Client: What surface does this minibinder cover? The target is purine nucleoside phosphorylase from Alphaproteobacteria.

Target sequence: MLLHVTPMKEPPAGYLTAKKPLPYAEHIFGTRTGTSIGAATELLGPIAHMHQVHGNRLVYAETAGQYEDCDAIFTDQPNLWLAVKTADCTPVLISSPHAVAAVHLGWRSTQSNLLQITIDTLCRDFSQQPEDLHLALGPSLSQPNFEVETKFIDYFTVPNPQRFFAQGKDDQHVQMDLKGIIRGQAIAAGMLDIHIHTLPNCTYSEKNTFHSYRRDAANSGRQLSFIKLTAA

Starting binder: MPLLYDEEWIEANPEAYRAYVRYFRALDPIARAFIEIIKELSRQGLDENHPVYREAVEEYEALIYFMSALRRYYLS

Here is the predicted structure of the unmutated complex.
Amino acid sequence: MLLHVTPMKEPPAGYLTAKKPLPYAEHIFGTRTGTSIGAATELLGPIAHMHQVHGNRLVYAETAGQYEDCDAIFTDQPNLWLAVKTADCTPVLISSPHAVAAVHLGWRSTQSNLLQITIDTLCRDFSQQPEDLHLALGPSLSQPNFEVETKFIDYFTVPNPQRFFAQGKDDQHVQMDLKGIIRGQAIAAGMLDIHIHTLPNCTYSEKNTFHSYRRDAANSGRQLSFIKLTAA
Amino acid sequence: MPLLYDEEWIEANPEAYRAYVRYFRALDPIARAFIEIIKELSRQGLDENHPVYREAVEEYEALIYFMSALRRYYLS
Repeated sequence: MLLHVTPMKEPPAGYLTAKKPLPYAEHIFGTRTGTSIGAATELLGPIAHMHQVHGNRLVYAETAGQYEDCDAIFTDQPNLWLAVKTADCTPVLISSPHAVAAVHLGWRSTQSNLLQITIDTLCRDFSQQPEDLHLALGPSLSQPNFEVETKFIDYFTVPNPQRFFAQGKDDQHVQMDLKGIIRGQAIAAGMLDIHIHTLPNCTYSEKNTFHSYRRDAANSGRQLSFIKLTAA
Repeated sequence: MPLLYDEEWIEANPEAYRAYVRYFRALDPIARAFIEIIKELSRQGLDENHPVYREAVEEYEALIYFMSALRRYYLS
């Protein structure tokens, strides 16, 4: 290694990070022992968060507070944390030289191209290219626990979608790799494969660590994940 | 690629901004060259199981993380 690598900051207890830093940002993925927005504000500082509706609406945040009816949020404000809450859906955190985003990706938001909308906005609004973006996919429902109907194979705009589906219990069901589909969409949008980091954790399987709606239904809580643009 | 900073900050911090822009202009072409090298190795069928590919990615990542740290130092 010819160059010194700046060490990643250790996450607070109850949080995870990708194995590699997201450039220009600080990020953490929550677990079931993570904090509320209130407690996280005391720990981290100002937080912009969402009333998530499984749609494809992206909003700009300039200040802390709750943003209505959106599933992606972005900012160019330093020292403003963005939050996304999940239980099985994929929390996606995106860094770039000029802005950060937090994206809530269940299958509906993935089907309606929320990731592409977010990438396009980060590139257009800040004069950046997709290869300037770095992306982390956090703990979520993994393929072995993601049973869906066979018709889901046709739901997604992604090259070669069959590769993200494995044999299910019968001809009417398949096992979906939604994290793989999201990664495939990012690559198709022009992001570099080496800029995309997937945490392997399955929220359903790791019941002592994560909330899971598929496991616990209405009794499930949510984990909170966060990203902040550093020093701009 | 210069940062999207407001003119007020730049006017208050001209030496820091100028230093960062100078270093960015020197390092960004090298980062772009690494990207093209990695793309070409991938097109030839290499991946993380090949030592030349791993070395190219490691050096690229060290450069990008250094550029990120350098920005933080000068523009914070």

Consultant: It covers a patch of loops and short helices, mainly with its second and third helices. The target offers nonpolar footing at P23, Y24, L192 and I194, positive charge at K20 and negative charge at E131 and D132. All structures and outcomes here are computed, with no experiment to confirm them. Each round is compared with the reference, the best design so far.

Client: Round 1 is E61M, Y65V and L75V. Binder E61 pairs with target K20, Y65 lies against target V5, P21 and P23, and L75 grazes target A232.

Consultant: It comes out far behind in the prediction. The binder shifts, and although V75 meets target A232, M61 loses the salt bridge and V65 keeps only target P21. Valine probably cannot replace tyrosine's broad ring or its hydrogen bond to the P21 backbone.

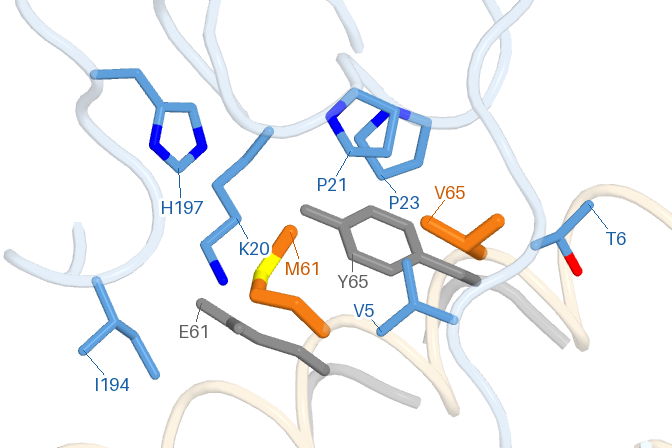
Y65V and E61M near target K20, P21 and P23, with old side chains gray, new ones orange and target residues blue. Only one of the repeated predictions is pictured each time, with dashes for its possible hydrogen bonds; the discussion ignores those that don't recur across predictions.

Client: Round 2 tries E58V, Y60D and E61T. Binder E58 skims target M1, Y60 rests on target I194 and hydrogen-bonds to H195, and E61 has its salt bridge.

Consultant: Predicted binding is much worse, with no reliable placement of the binder. Aspartate likely suits the nonpolar I194 poorly, and threonine cannot balance K20's charge.

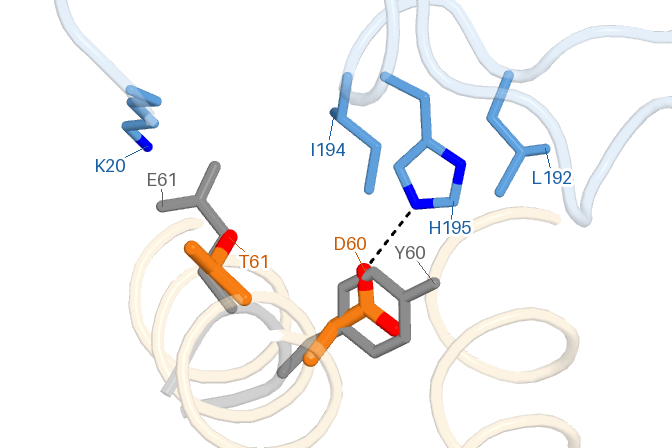
Y60D and E61T beside target K20, I194 and H195.

Client: What about Y65Q, S68F and L75I in round 3? Besides the positions from round 1, binder S68 touches target P23 and hydrogen-bonds to the Y24 backbone.

Consultant: That falls far behind in the prediction. Q65 bonds to the target's T6 backbone but leaves both prolines, F68 keeps contact without the hydrogen bond, and I75 reaches target A232. Losing the ring against the prolines plausibly hurts.

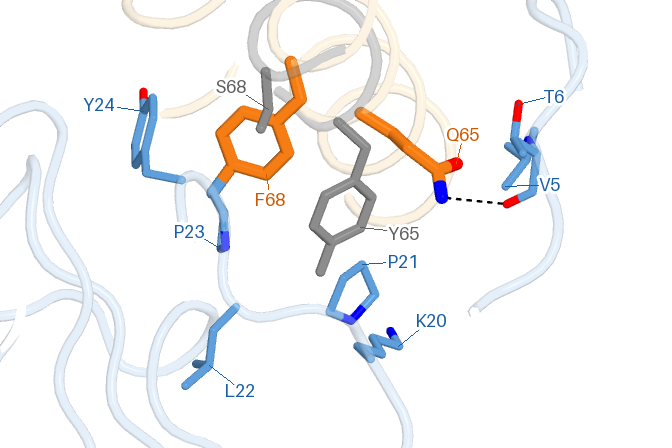
Y65Q and S68F with target T6, P21, P23 and Y24.

Client: Round 4 brings L4N, I38F and L75M. Binder L4 leans on target H98, I38 on target I194, and L75 is at the fringe.

Consultant: It is predicted to bind worse. N4 and F38 keep those partners and M75 gains a backbone hydrogen bond with target A232, while binder R72 leaves target A231. These contacts give no clear explanation.

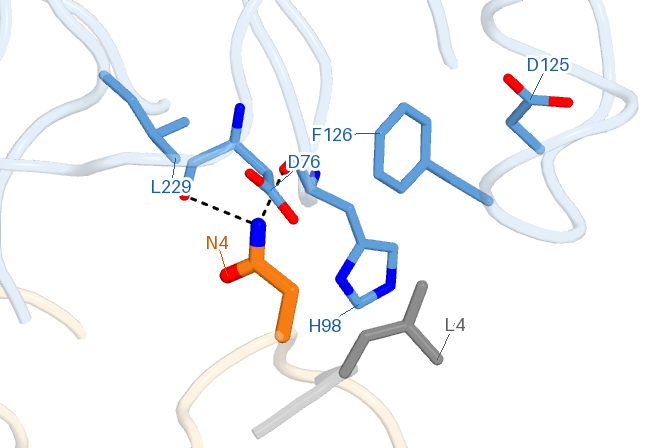
L4N near target H98 and F126.

Client: Round 5 makes M1A, L4T and Y53P. Binder M1 brushes target H98, which L4 also touches, and Y53 brushes target I194.

Consultant: This comes out behind in the prediction. A1 and T4 both contact target H98, but P53 has no lasting partner and binder I38 loses target I194. Proline may disturb the third helix.

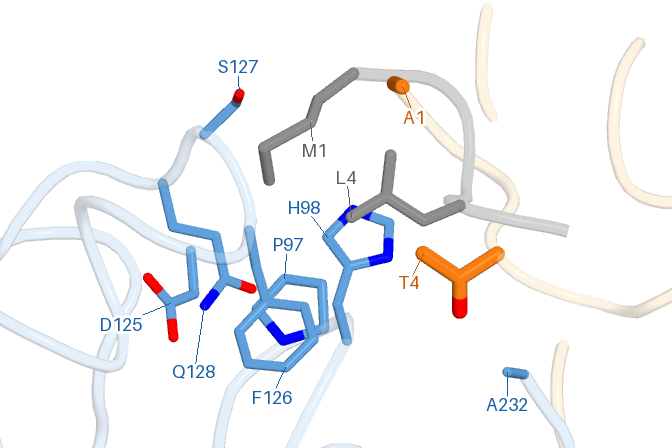
L4T and M1A around target P97, H98 and F126.

Client: And round 6, with I35K, E61Y and A69T? Binder I35 sits against target E131 and L192, E61 pairs with target K20, and A69 has no regular partner.

Consultant: The prediction puts it far behind, without a dependable pose. Charge beside the nonpolar L192 and loss of the K20 salt bridge could both contribute.

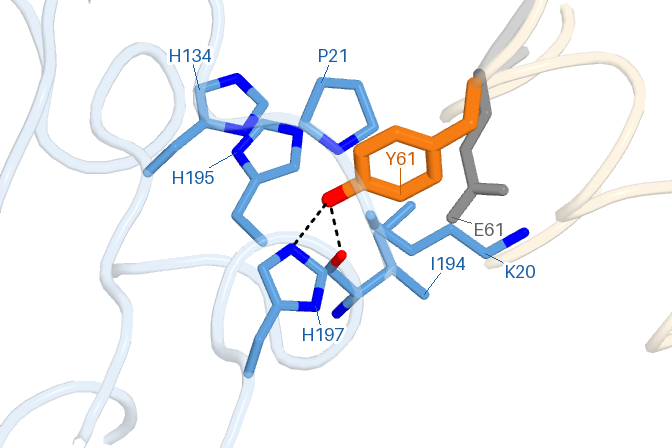
E61Y near target K20, P21 and I194.

Client: Round 7 has P2I, E59L and A62L. The binder's P2 backbone bonds to target H98, E59 bonds to the target's L2 backbone, and A62 touches target M1.

Consultant: Binding is predicted to be worse. L62 spreads over target L3, H4 and V5, but I2 and L59 disengage. The added nonpolar contact apparently fails to repay the lost hydrogen bonds.

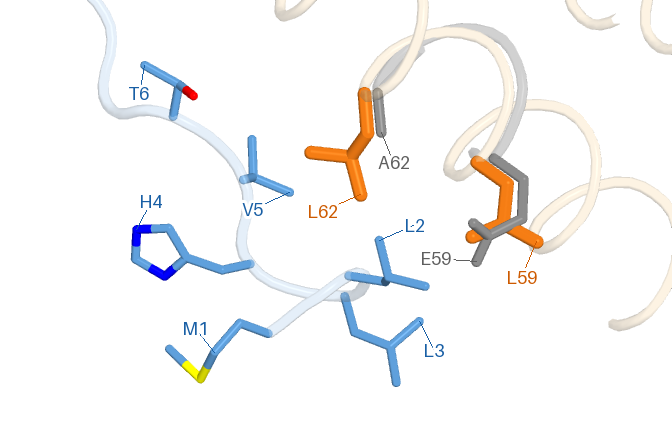
A62L and E59L along target M1 through T6.

Client: Round 8 is L3S, R32E and R71V. Binder L3 grazes target H98, R32 pairs with target E131 and D132, and R71 lies on target Y24 while bonding to the P97 and A231 backbones.

Consultant: It is predicted to bind far worse, and its position is uncertain. E32 probably repels the acidic pair, while valine lacks arginine's reach and side-chain hydrogen bonds.

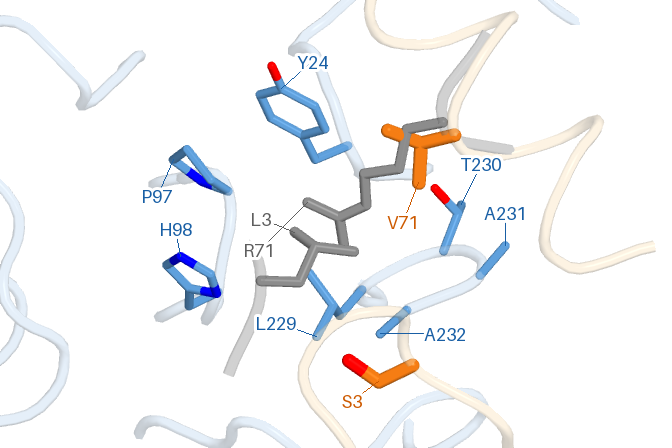
R71V and L3S overlaid on the earlier pose, near target Y24, P97 and H98.

Client: Round 9 combines R32S, I35E and E59H, at binder positions touching the target's acidic pair, L192 and L2 respectively.

Consultant: This lands far behind in the prediction, with no trustworthy pose. Removing a positive charge and adding a negative one near target E131 is the likely trouble.

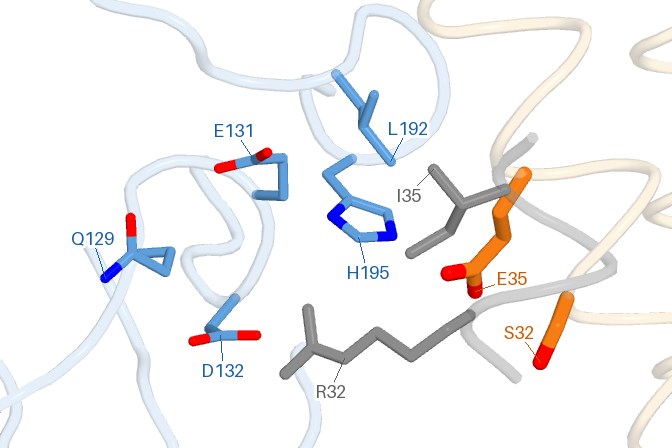
I35E and R32S facing target E131, D132 and L192.

Client: Round 10 tries D6N, F34Y and E36R. Binder D6 and F34 have no stable target contact, and E36 lies near target E131.

Consultant: It comes out ahead in the prediction, so all three substitutions enter the reference. None of the new side chains holds a target contact, though binder W9 and the L75 backbone gain target A232. Relief of repulsion between E36 and E131 is a reasonable inference, but that substitution is not isolated.

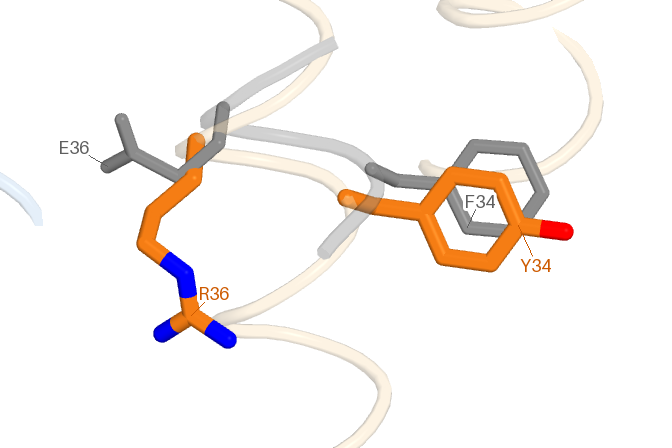
E36R and F34Y, with no target residue close enough to draw.

Client: Round 11 makes V57R, A69L and L70A. Binder V57 rests on target I194, A69 skims target V5, and L70 meets target L3.

Consultant: Much worse binding is predicted, and no convincing pose emerges. Arginine may be too large and polar beside I194, and trimming L70 removes nonpolar surface.

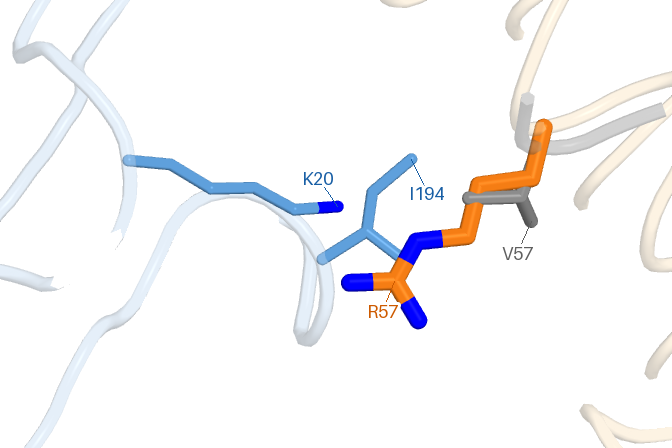
V57R near target K20 and I194.

Client: How does round 12 fare, with M67F, Y73F and S76A? Binder M67 and S76 lightly touch target Y24 and A232 respectively, and Y73 lies on target L3.

Consultant: It falls behind in the prediction. F67 and A76 remain marginal, F73 disengages, and binder L75 loses its backbone bond. Those losses may outweigh a new salt bridge from binder R72 to target E26.

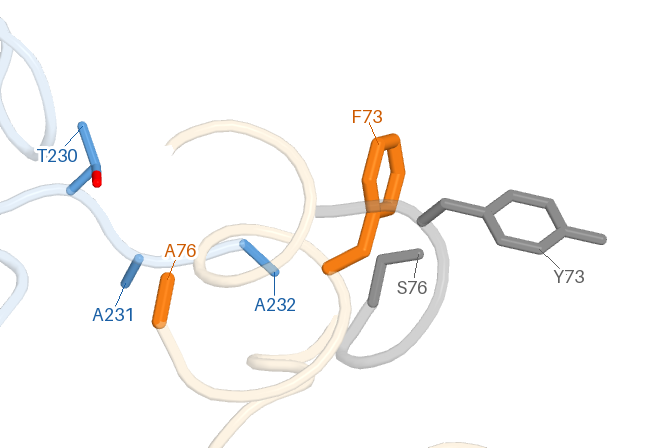
S76A and Y73F near target T230, A231 and A232, with the old binder overlaid on the new pose.

Client: Round 13 is L3N, Y60N and R71Y. Binder L3 now rests on target H98, Y60 on target I194 and H195, and R71 on target Y24, with a bond to the T230 backbone.

Consultant: The prediction leaves it far behind and cannot place it reliably. Asparagine probably covers too little at position 60, and a rigid, neutral ring may fit poorly at 71.

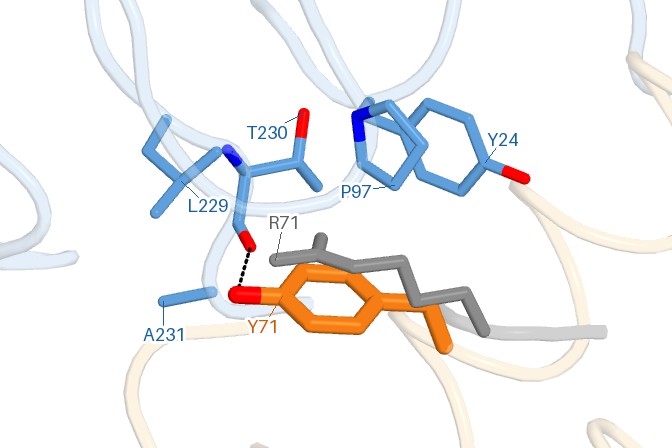
R71Y beside target Y24, P97 and T230.

Client: Round 14 uses L3T, S68F and R71S. Binder L3 and R71 have those same contacts, and S68 bonds to the target's Y24 backbone.

Consultant: It is predicted to bind worse. The pose moves and T3 hydrogen-bonds to target H98, but F68 only leans on target Y24 and S71 has no lasting contact. Lost bonds to the target backbone seem the likeliest cost.

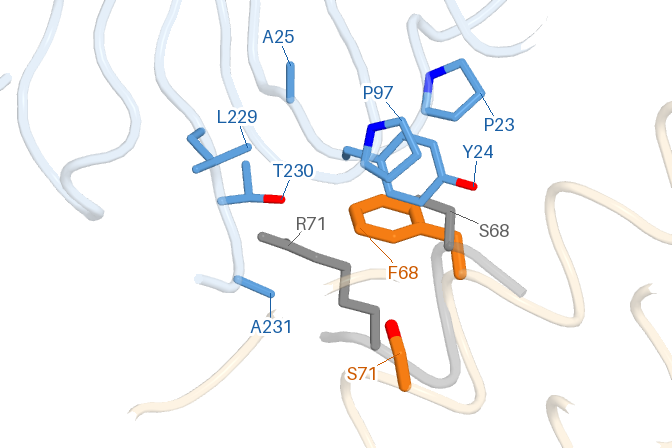
S68F and R71S around target P23, Y24 and T230.

Client: Round 15 brings E8A, W9I and R71K. Binder E8 has no regular partner, W9 touches target A232, and R71 spans target Y24 and T230.

Consultant: This is predicted to bind better, and all three carry forward. I9 keeps target A232, while K71 stays on target Y24 and hydrogen-bonds to H98 and the P97 backbone. Binder L4 also gains target F126. Lysine may fit these loops more neatly, though the other substitutions could share the credit.

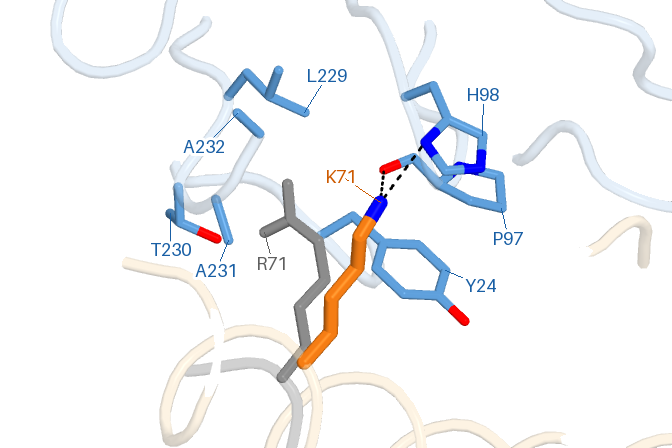
R71K among target Y24, P97 and H98.

Client: Round 16 tries I9W, Y60H and K71R. Binder I9 and K71 have the contacts just described, and Y60 still covers target I194 and H195.

Consultant: It comes out far behind in the prediction. W9 disengages, R71 loses target H98, and H60 keeps the H195 hydrogen bond without the packing. Since W9 and R71 both served in earlier references, suspicion falls on the smaller, more polar ring at 60.

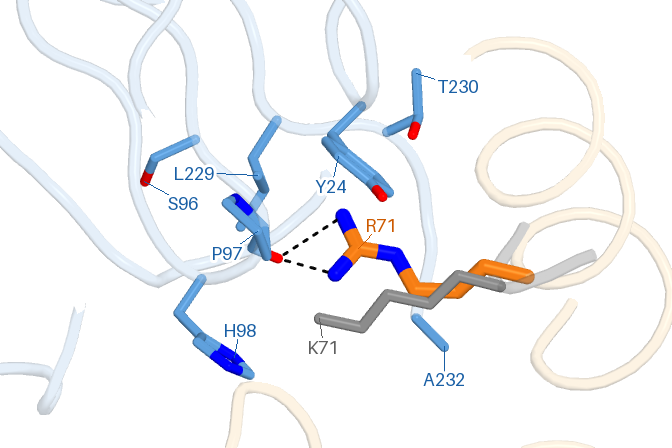
K71R near target Y24, P97, H98 and A232.

Client: What of R32Q, L70F and Y73F in round 17? Binder R32 pairs with target E131 and D132, while L70 and Y73 now lack stable target contacts.

Consultant: Predicted binding is far worse. None of the new residues engages the target, and the binder shifts, losing contacts made by its L4 and I9. This suggests that position 32 needs its charge, although the phenylalanines might also alter the binder's own packing.

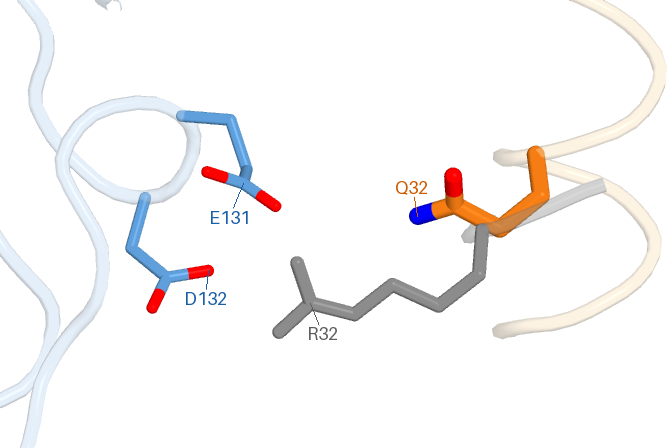
R32Q opposite target E131 and D132.

Client: Round 18 is I38L, E61A and K71R. Binder I38 touches target I194, E61 pairs with target K20, and K71 bonds to target P97 and H98.

Consultant: The prediction places it far behind. L38 only grazes I194, A61 loses K20, and R71 trades H98 for the target's A231 backbone. Binder R32 also loses its salt bridges, so weakened charge pairing at both sites is a plausible cause.

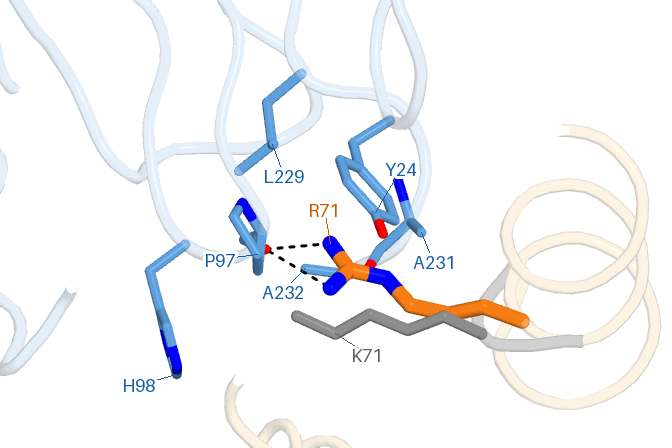
K71R beside target Y24, P97 and A231.

Client: Which design is best overall?

Consultant: The round 15 design, which comes out far ahead of the start in the prediction and has a confidently modelled interface. It carries D6N, E8A, W9I, F34Y, E36R and R71K.

Final binder: MPLLYNEAIIEANPEAYRAYVRYFRALDPIARAYIRIIKELSRQGLDENHPVYREAVEEYEALIYFMSALKRYYLS

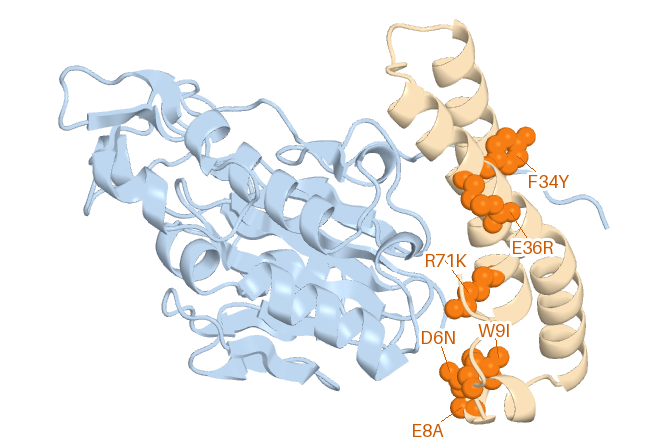
The whole final complex, with the target pale blue, the binder pale orange and side chains that differ from the start as orange spheres.

Client: So what does this target want from a binder?

Consultant: Substitutions come in groups here, so each position's role is an inference. The predictions favor matched charges: binder R32 and K39 at the target's acidic patch around E131, binder E61 at target K20, and probably no acid at binder position 36. They favor tyrosines that both pack and hydrogen-bond, Y60 on target I194 and H195, and Y65 on target P21 and P23. Every variant replacing R32, Y60, E61 or Y65 is predicted to bind far worse.

Around these, they favor nonpolar binder residues at 35, 38 and 57 against target L192 and I194, leucine at 4 against target H98, a small hydrogen-bond donor at 68 for the target's Y24 backbone, and a long positive side chain at 71, lysine in the best design. They disfavor charge at 35 or 57, proline within the third helix, and trading a salt bridge or a hydrogen bond to the target backbone for nonpolar bulk.